A nanobody against a helical face of a Thalassotalea toxin

The surface this nanobody covers is mostly helical, with a short strand along one edge, and it mixes exposed hydrophobic side chains with polar and charged ones. It belongs to a toxin from Thalassotalea, and the sequence used may be just one domain of that protein. All the structures here, and everything said about binding, come from a prediction model, with nothing measured at the bench.

Target sequence: MANYILSNKADSDLAEIYEYGVLNFGKEQASNYLIGLHDKFELIIQNKFIGLSADEISLGLKRALHNSHVIFYQEQDANILIVRVLRSEMDFERHLY

Starting nanobody: QVQLQESGGGLVQAGGSLRLSCAASGSTSGIIVMGWYRQAPGKLRELVAAIVGKSMTIYADSVKGRFTISRDNAKNTVYLQMNSLKAEDTAVYYCNADAKTPSGAREYWGQGTQVTVSS

Folding the sequences together gives this model.
């Protein structure tokens, strides 16, 4: 069974999402959202065809949508690397370069 | 399933320092956030500092540069070093943990420790 690993940047992305949630929506909603993102990572592991290609950004990259965020990940031999978790519209376009 | 025990609160003069500790016990493997919130009389509970994931820290603007959160992973213990304390830091400080469990999201709270900053 494959596991997921968070890149350093993905770990930072999750911290920013949590902080934003606490400040704008309250502790309970922020906690639920963050846990929901981790549940989505597990779902990606269990259903490896769920993501769409993001080869236009980087060859071998995949993406999956979760609410207002896009999860970018790579399949590795023993695991799935979560590369970034970004807001769905603005941050995606900034990383095309 | 997770128990949180705070310690280190007390009375301190303005400009002084305190260090809070929060030990987590029980089913700690699912914890993804540990941190500190505080509540002053008549106010809402507010974030002070948190560690998200393995190492990412966040701080409320009001405590940046004065407070430092750290963690001892071997002991499942989080610390809040509070320096340059001000009267407005007076509050009950609560340890908090967010965990992923088989039944979904769980949040755990300590009972709180009083910090009183006198002038």
């Amino acid at each position: 069974m494959a596991n997921y690993i968070l890149s350093n940047k993905a770990d930072s992305d999750l911290a920013e999402i949590y902080e934003y949630g606490v400040l704008n929506f309250g502790k309970e909603q922020a906690s639920n959202y963050l846990i929901g993102l981790h549940d989505k990572f597990e779902l990606i592991i269990q259903n490896k065809f769920i993501g769409l290609s993001a080869d236009e950004i980087s060859l071998g990259l995949k993406r999956a949508l979760h609410n207002s965020h896009v999860i970018f990940y790579q399949e590795q031999d023993a695991n799935i690397l979560i590369v970034r978790v970004l807001r769905s519209e603005m941050d995606f376009e900034r990383h095309l370069y | 399933q997770v128990q949180l025990q705070e310690s280190g609160g007390g009375l301190v003069q303005a400009g002084g320092s305190l260090r809070l500790s929060c030990a987590a016990s029980g089913s700690t493997s699912g914890i993804i956030v540990m941190g500190w919130y505080r509540q002053a009389p008549g106010k809402l509970r507010e974030l002070v500092a948190a560690i998200v994931g393995k190492s990412m820290t966040i701080y409320a603007d009001s405590v940046k540069g004065r407070f430092t959160i750290s963690r001892d992973n071997a002991k499942n213990t989080v610390y809040l070093q509070m320096n340059s304390l001000k009267a407005e830091d007076t509050a009950v400080y609560y340890c908090n943990a967010d965990a992923k469990t088989p039944s979904g999201a769980r949040e755990y709270w300590g009972q709180g420790t009083q910090v009183t900053v006198s002038s």

Residues are numbered sequentially along each chain, without an antibody numbering scheme. At the start, the binder's CDR2 lies along the target helix running from Asn8 to Val22, with binder Val52 and Ile58 joining Val33 of CDR1 around target Tyr18. CDR3 follows the stretch from target Lys27 to Glu42, and the binder's framework adds contacts with target Tyr18, Val22 and Lys27. Each trial is made on the running best and compared with it.

The first trial changes CDR3 lysine 100 to tyrosine, and predicted binding is far weaker. The lysine rests on target Ile35 and forms salt bridges with Asp39 and Glu42. Tyrosine gives up that charge pairing, which may be the cost, but the model cannot place the variant reliably.

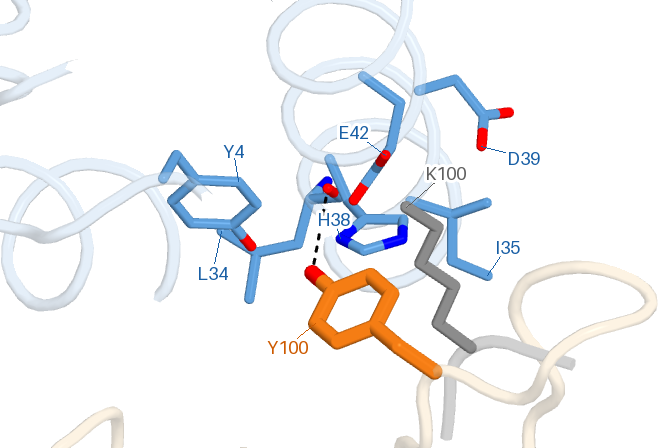
Lysine 100 to tyrosine near target Ile35, His38, Asp39 and Glu42, with the old side chain gray, the new one orange and target residues blue. Each close-up shows one of several predicted models, with close polar atoms joined by dashes; the description keeps to bonds found in a majority of the models.

The second trial combines lysine 54 to arginine in CDR2 with lysine 100 to tyrosine and alanine 105 to isoleucine in CDR3. It is predicted to bind far worse. Binder Lys54 only grazes target Asp11, while Ala105 sits against Ile35, where a larger side chain might crowd. With three swaps and another uncertain pose, the blame cannot be divided.

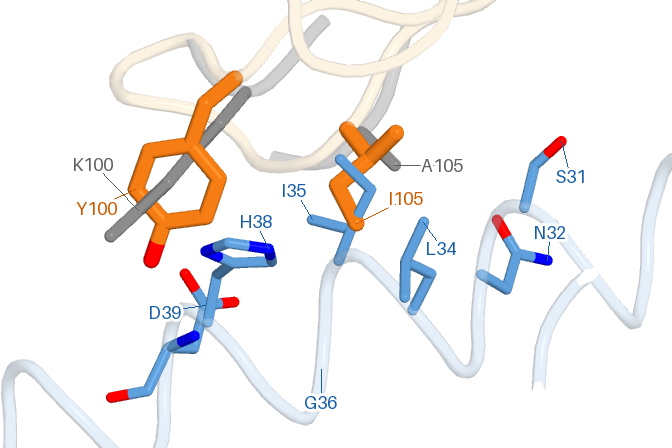
Lysine 100 to tyrosine and alanine 105 to isoleucine, laid onto the earlier pose near target Ser31, Ile35, His38 and Asp39.

Trial three changes CDR3 glutamate 107 to aspartate, and predicted affinity falls sharply. The glutamate only brushes target Lys27 and Ser31, and the variant has no dependable placement. The contacts do not explain so large a response to a shorter acid.

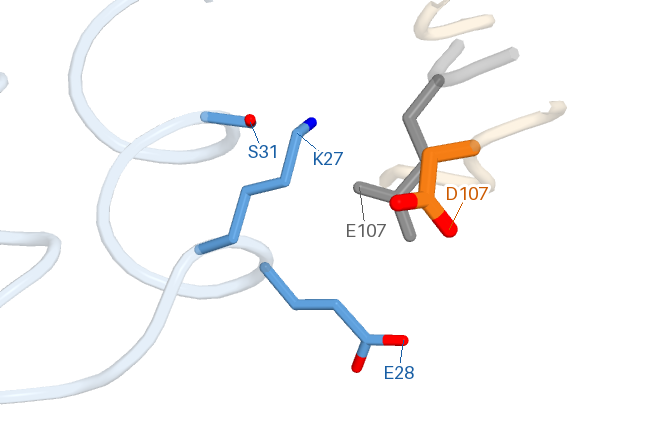
Glutamate 107 to aspartate beside target Lys27, Glu28 and Ser31.

Trial four makes serine 55 to arginine and methionine 56 to serine in CDR2, along with lysine 100 to tyrosine. It is a better predicted binder and becomes the running best, carrying all three forward. Where Ser55 hardly reached the target, Arg55 hydrogen bonds to target Asn8 and, through its backbone, to Asp11. Ser56 replaces methionine's loose-fitting chemistry, a nonpolar chain against target Asp11, Ser12 and Ala15, with hydrogen bonds to Asp11 and the backbone of Ser12. Tyr100 spreads across target Ile35, His38, Asp39 and Glu42 and hydrogen bonds to Asp39. Since the tyrosine alone fared badly, the CDR2 pair may provide the anchoring it needs, though their separate shares are unknown.

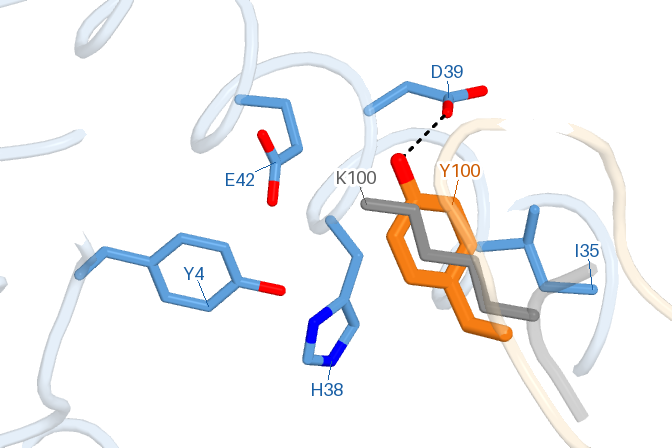
Lysine 100 to tyrosine among target Tyr4, Ile35, His38, Asp39 and Glu42.

Trial five stays in CDR2, with glycine 53 to aspartate, lysine 54 to leucine and tyrosine 59 to tryptophan. By the model, it is less likely to bind. Asp53 reaches target Leu6 and hydrogen bonds to His38, but brings a negative charge close to Asp11. Leu54 loses the backbone hydrogen bond that Lys54 makes to Asp11, and Trp59 stays as peripheral as the tyrosine. Disturbance around Asp11 is a plausible cause.

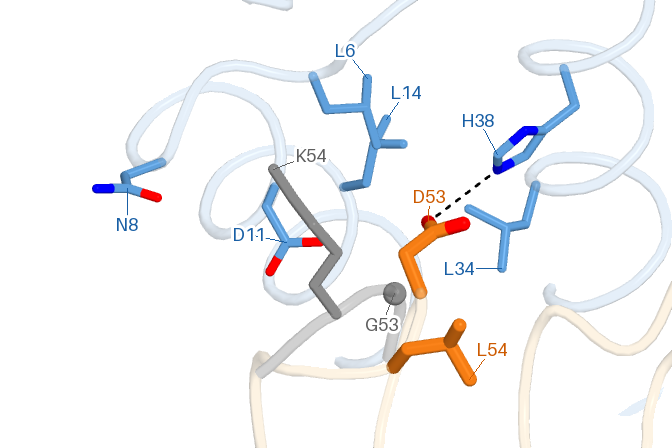
Glycine 53 to aspartate and lysine 54 to leucine near target Leu6, Asn8, Asp11 and His38.

Trial six takes isoleucine 32 to alanine and valine 33 to isoleucine in CDR1, and aspartate 98 to asparagine in CDR3. Predicted binding is much weaker. In the running best, Ile32 lies against target Leu34 and His38, Val33 against Tyr18, and Asp98 bonds to Lys27 and Ser31. The swaps reshape a hydrophobic patch and remove a charge together, and the resulting pose is too uncertain to say which matters.

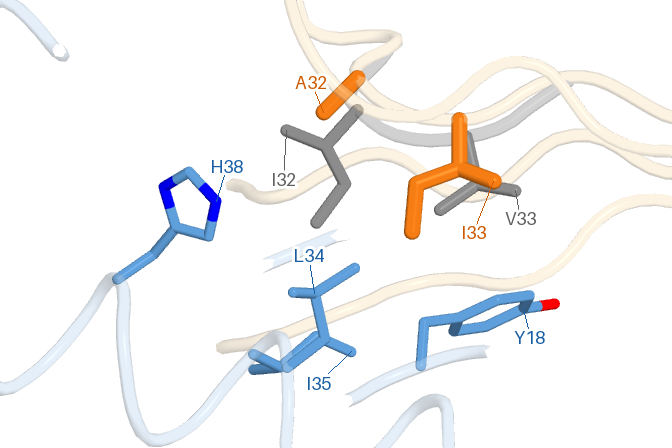
Isoleucine 32 to alanine and valine 33 to isoleucine, laid onto the earlier pose by target Tyr18, Leu34, Ile35 and His38.

In trial seven, alanine 50 to proline and tyrosine 59 to phenylalanine in CDR2 accompany tyrosine 100 to glycine, giving a far poorer predicted binder. Pro50 gains contact with target Tyr18, and Phe59 with Glu19 and Leu23. Glycine, however, keeps only a faint touch on Ile35 from the tyrosine's broad footprint, and binder residues 54 and 56 lose hydrogen bonds to Asp11. The new contacts apparently cannot offset losses at both ends of the site.

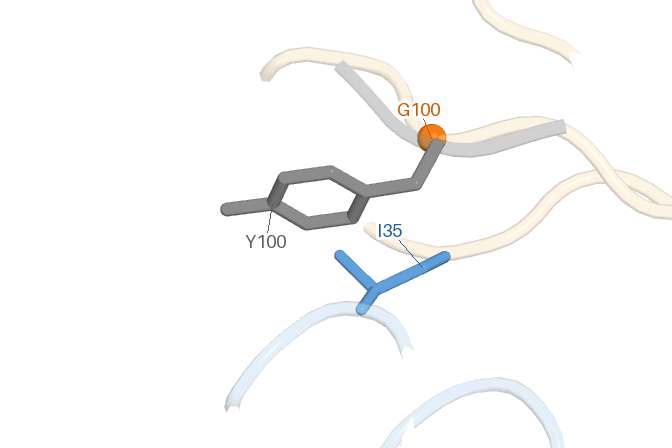
Tyrosine 100 to glycine near target Ile35, with the old binder laid onto the new pose.

Trial eight changes CDR3 proline 102 to histidine, and predicted affinity drops steeply. The proline only skims target Glu42, and the model finds no convincing pose for the variant. Proline restricts the backbone, so its value may lie in shaping the loop that carries Tyr100.

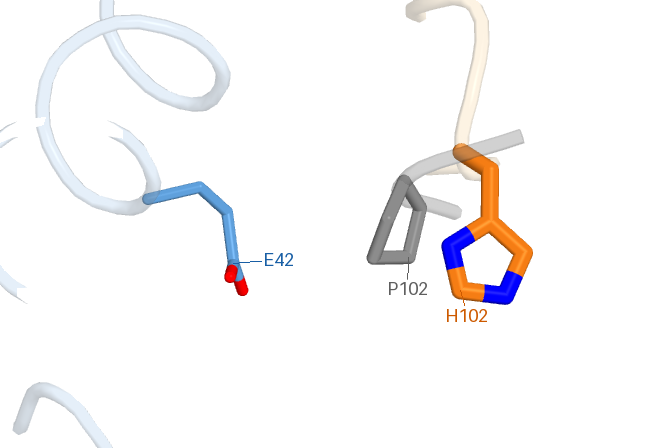
Proline 102 to histidine, laid onto the earlier pose beside target Glu42.

Trial nine changes CDR2 lysine 54 to isoleucine. Predicted binding is stronger, and the swap joins the running best. The backbone hydrogen bond to target Asp11 survives, the side chain now meets Leu6 on the strand, and binder Val52 picks up Leu14. A branched hydrophobic residue seems to suit this edge, although leucine, in different company in trial five, made no lasting contact.

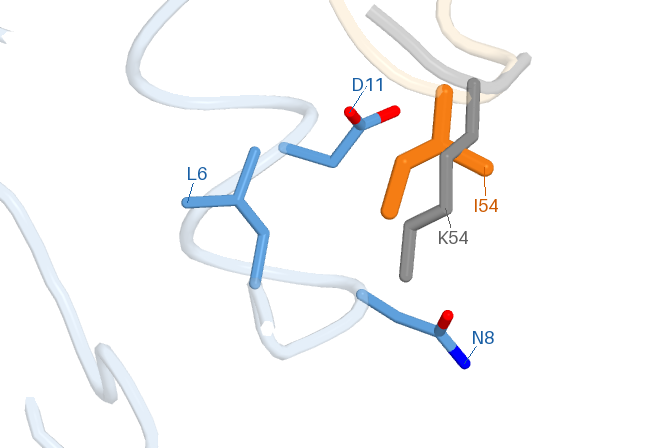
Lysine 54 to isoleucine beside target Leu6, Asn8 and Asp11.

Trial ten changes the neighboring glycine 53 to histidine, and the design is predicted to bind worse. Histidine touches target Leu6 and hydrogen bonds to His38, but binder Ile54 loses Leu6 and Arg55 loses its backbone bond to Asp11. Aspartate made the same new contacts in another poorer design, suggesting that a side chain here displaces the rest of the loop.

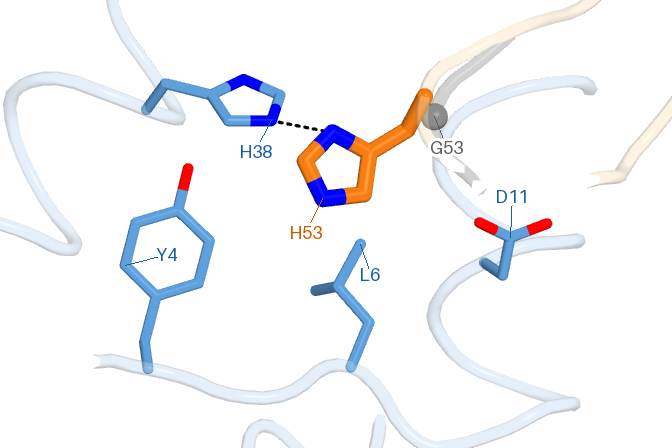
Glycine 53 to histidine among target Tyr4, Leu6, Asp11 and His38.

With CDR1 valine 33 to threonine, trial eleven is a poorer predicted binder. Both residues lie against target Tyr18, and binder Glu107 even gains a salt bridge to Lys27. Threonine has valine's shape with a hydroxyl replacing a methyl, so the likely cost is a polar group in a hydrophobic contact.

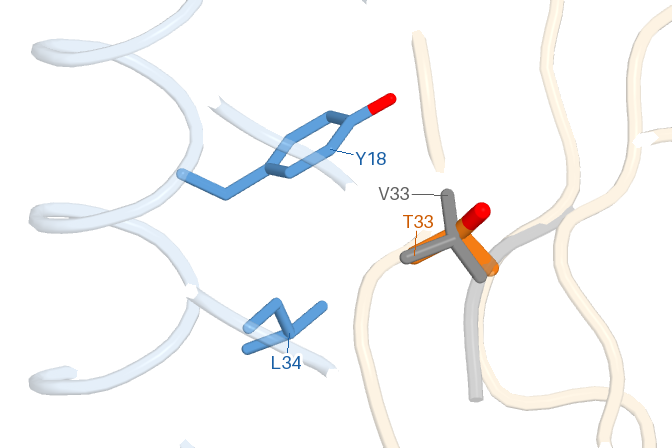
Valine 33 to threonine near target Tyr18 and Leu34.

Trial twelve returns to glutamate 107 to aspartate, and predicted affinity is about the same. The glutamate leans against target Lys27, whereas aspartate forms a salt bridge with it. Glutamate stays, but the contrast with trial three suggests that this interface is more forgiving than the starting one.

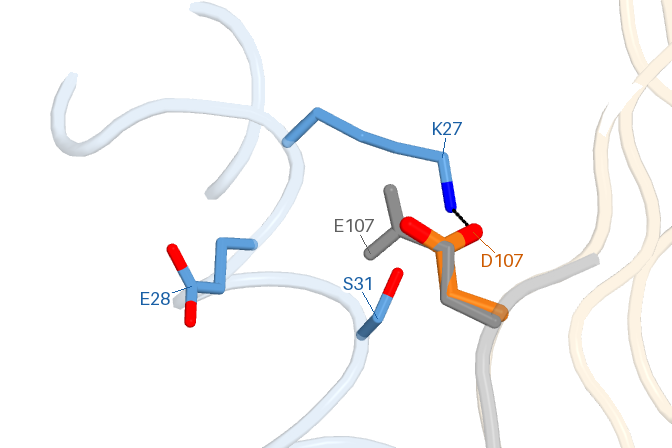
Glutamate 107 to aspartate near target Lys27, Glu28 and Ser31.

Trial thirteen changes CDR2 tyrosine 59 to serine and leaves predicted binding essentially unchanged. Either residue makes only glancing contact with target Glu19, so the ring appears to contribute little. The running best keeps tyrosine.

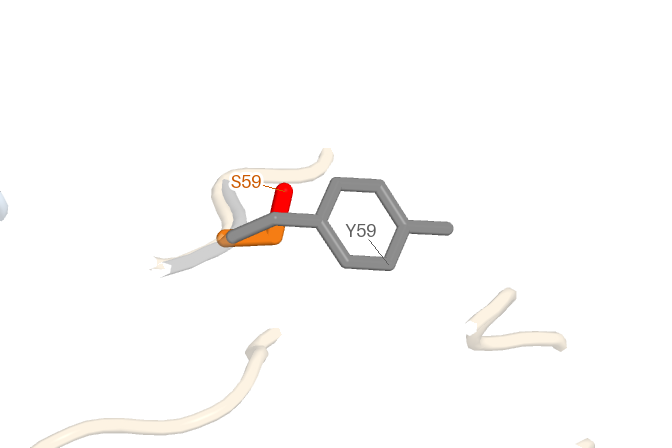
Tyrosine 59 to serine, with no target residue close enough to be drawn.

In trial fourteen, CDR3 aspartate 98 to alanine lowers predicted affinity. The salt bridge to target Lys27 and the hydrogen bond to Ser31 both go, and alanine scarcely reaches Ser31. Binder Glu107 takes up a hydrogen bond to that serine, apparently without making up the loss.

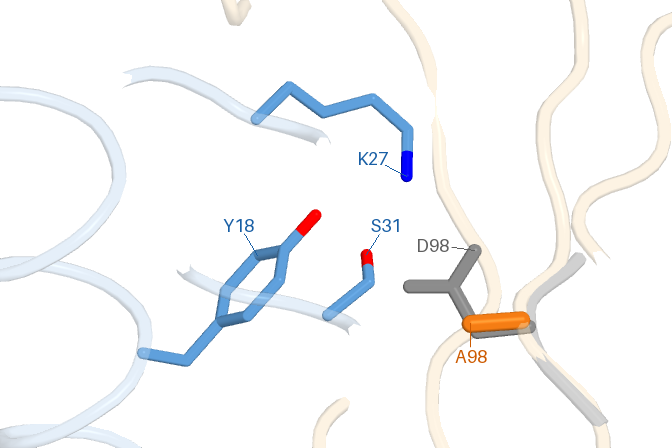
Aspartate 98 to alanine near target Tyr18, Lys27 and Ser31.

Trial fifteen changes aspartate 98 to leucine. The model makes it more likely to bind, and it becomes the running best. Leucine gives up the same polar bonds but fits against target Ser31 and Ile35. Binder Glu107 now pairs with Lys27 and Pro102 settles against Glu42, although Ile32, Val52 and Ile54 lose their contacts with target Ile35, Leu14 and Leu6, respectively. Taken with alanine, this suggests that the charge is dispensable if enough hydrophobic surface replaces it.

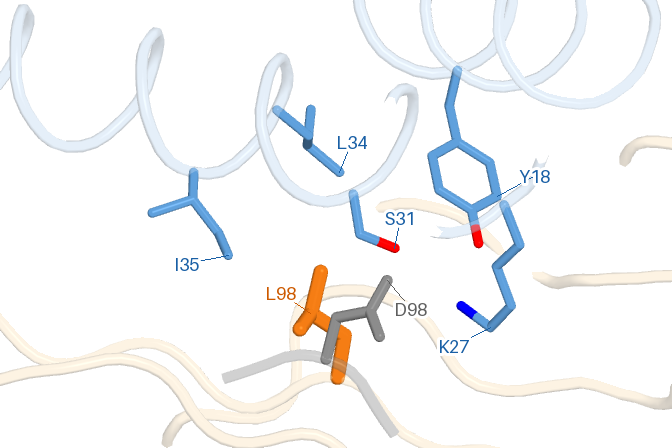
Aspartate 98 to leucine among target Lys27, Ser31, Leu34 and Ile35.

Trial sixteen combines isoleucine 54 to arginine, arginine 55 to serine and leucine 98 to aspartate, and predicted binding is weaker. Arg54 hydrogen bonds to target Asn8 and the backbone of Leu6, while position 55 loses Asn8. Asp98 recovers its bonds to Lys27 and Ser31 but gives up Ile35. Undoing the leucine could account for the decline, so the shifted arginine cannot be judged separately.

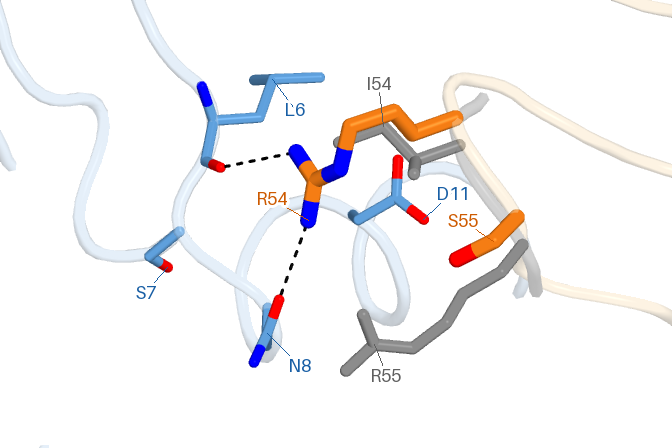
Isoleucine 54 to arginine and arginine 55 to serine near target Leu6, Ser7, Asn8 and Asp11.

Trial seventeen changes isoleucine 54 to proline, and predicted affinity falls. Proline still touches target Asp11 but has no backbone NH to donate. Its hydrogen bond disappears along with those from binder Arg55 and Ser56 to Asp11, which suggests that the three residues hold the aspartate as a unit.

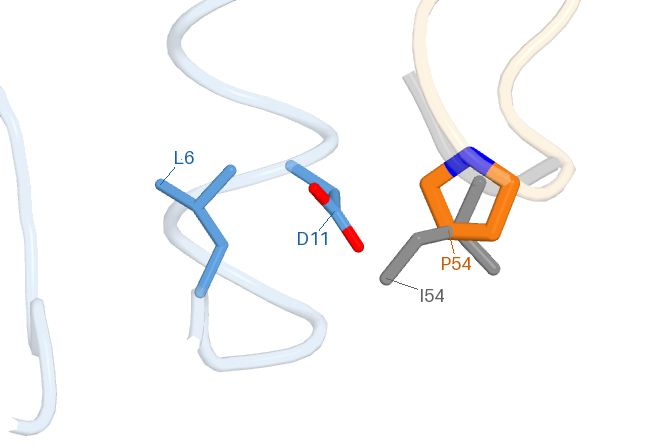
Isoleucine 54 to proline beside target Leu6 and Asp11.

Trial eighteen again makes glutamate 107 to aspartate, now with Leu98 present, and is predicted to bind about equally well. Aspartate keeps the salt bridge to target Lys27 and adds a hydrogen bond to Ser31, while binder Tyr100 and Pro102 lose some contact further along the helix. These changes may cancel, and glutamate remains.

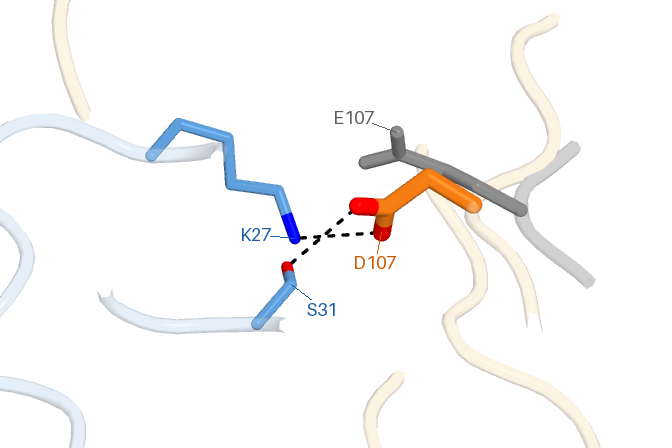
Glutamate 107 to aspartate beside target Lys27 and Ser31.

Trial nineteen changes proline 102 to valine, and the design is predicted to bind far worse. Valine loses proline's contact with target Glu42, binder Tyr100 comes off Ile35, and Glu107 sits less closely against Lys27. Losses spread along CDR3, together with the histidine result, point to proline holding the loop in shape.

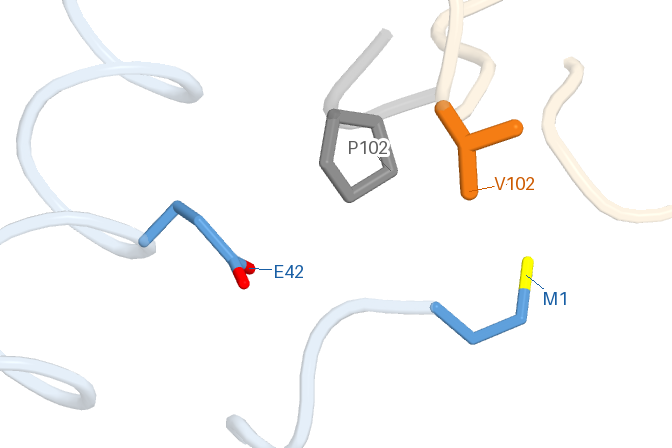
Proline 102 to valine near target Met1 and Glu42.

The best design overall is the one from trial fifteen, carrying Ile54, Arg55, Ser56, Leu98 and Tyr100. It is a far better predicted binder than the start, and its modelled interface is confident.

Final nanobody: QVQLQESGGGLVQAGGSLRLSCAASGSTSGIIVMGWYRQAPGKLRELVAAIVGIRSTIYADSVKGRFTISRDNAKNTVYLQMNSLKAEDTAVYYCNALAYTPSGAREYWGQGTQVTVSS

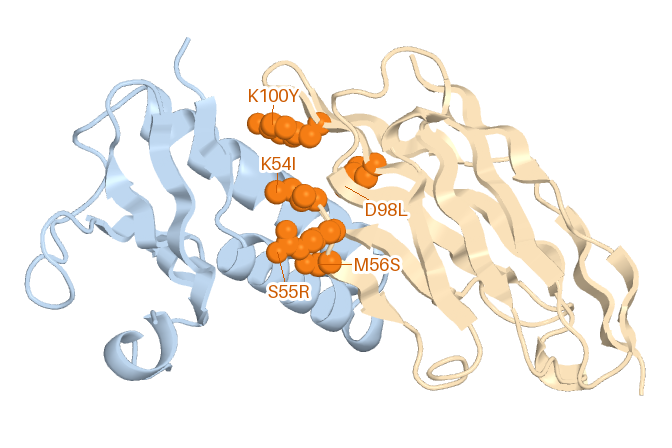
The whole final complex, with the target pale blue, the binder pale orange and the side chains that differ from the start as orange spheres.

The predictions favor a binder with polar holds at both ends of a hydrophobic middle. At one end, target Asp11 takes backbone hydrogen bonds from binder positions 54 to 56, with isoleucine at 54, an arginine at 55 reaching Asn8, and a small hydroxyl side chain at 56. In the middle, binder Val33, Val52 and Ile58 surround target Tyr18, Ile32 covers Leu34, and leucine at 98 covers Ser31 and Ile35. Target Lys27 is met by binder Asn96, framework aromatics and an acid at 107, where either length serves in the improved designs. At the other end, tyrosine at 100 spans target Ile35 to Glu42, though it is favored only alongside the remodelled CDR2. Position 59 tolerates losing its ring. The predictions argue against adding a side chain at Gly53, proline at 54, a polar group at 33, shrinking 98 to alanine, and replacing Pro102.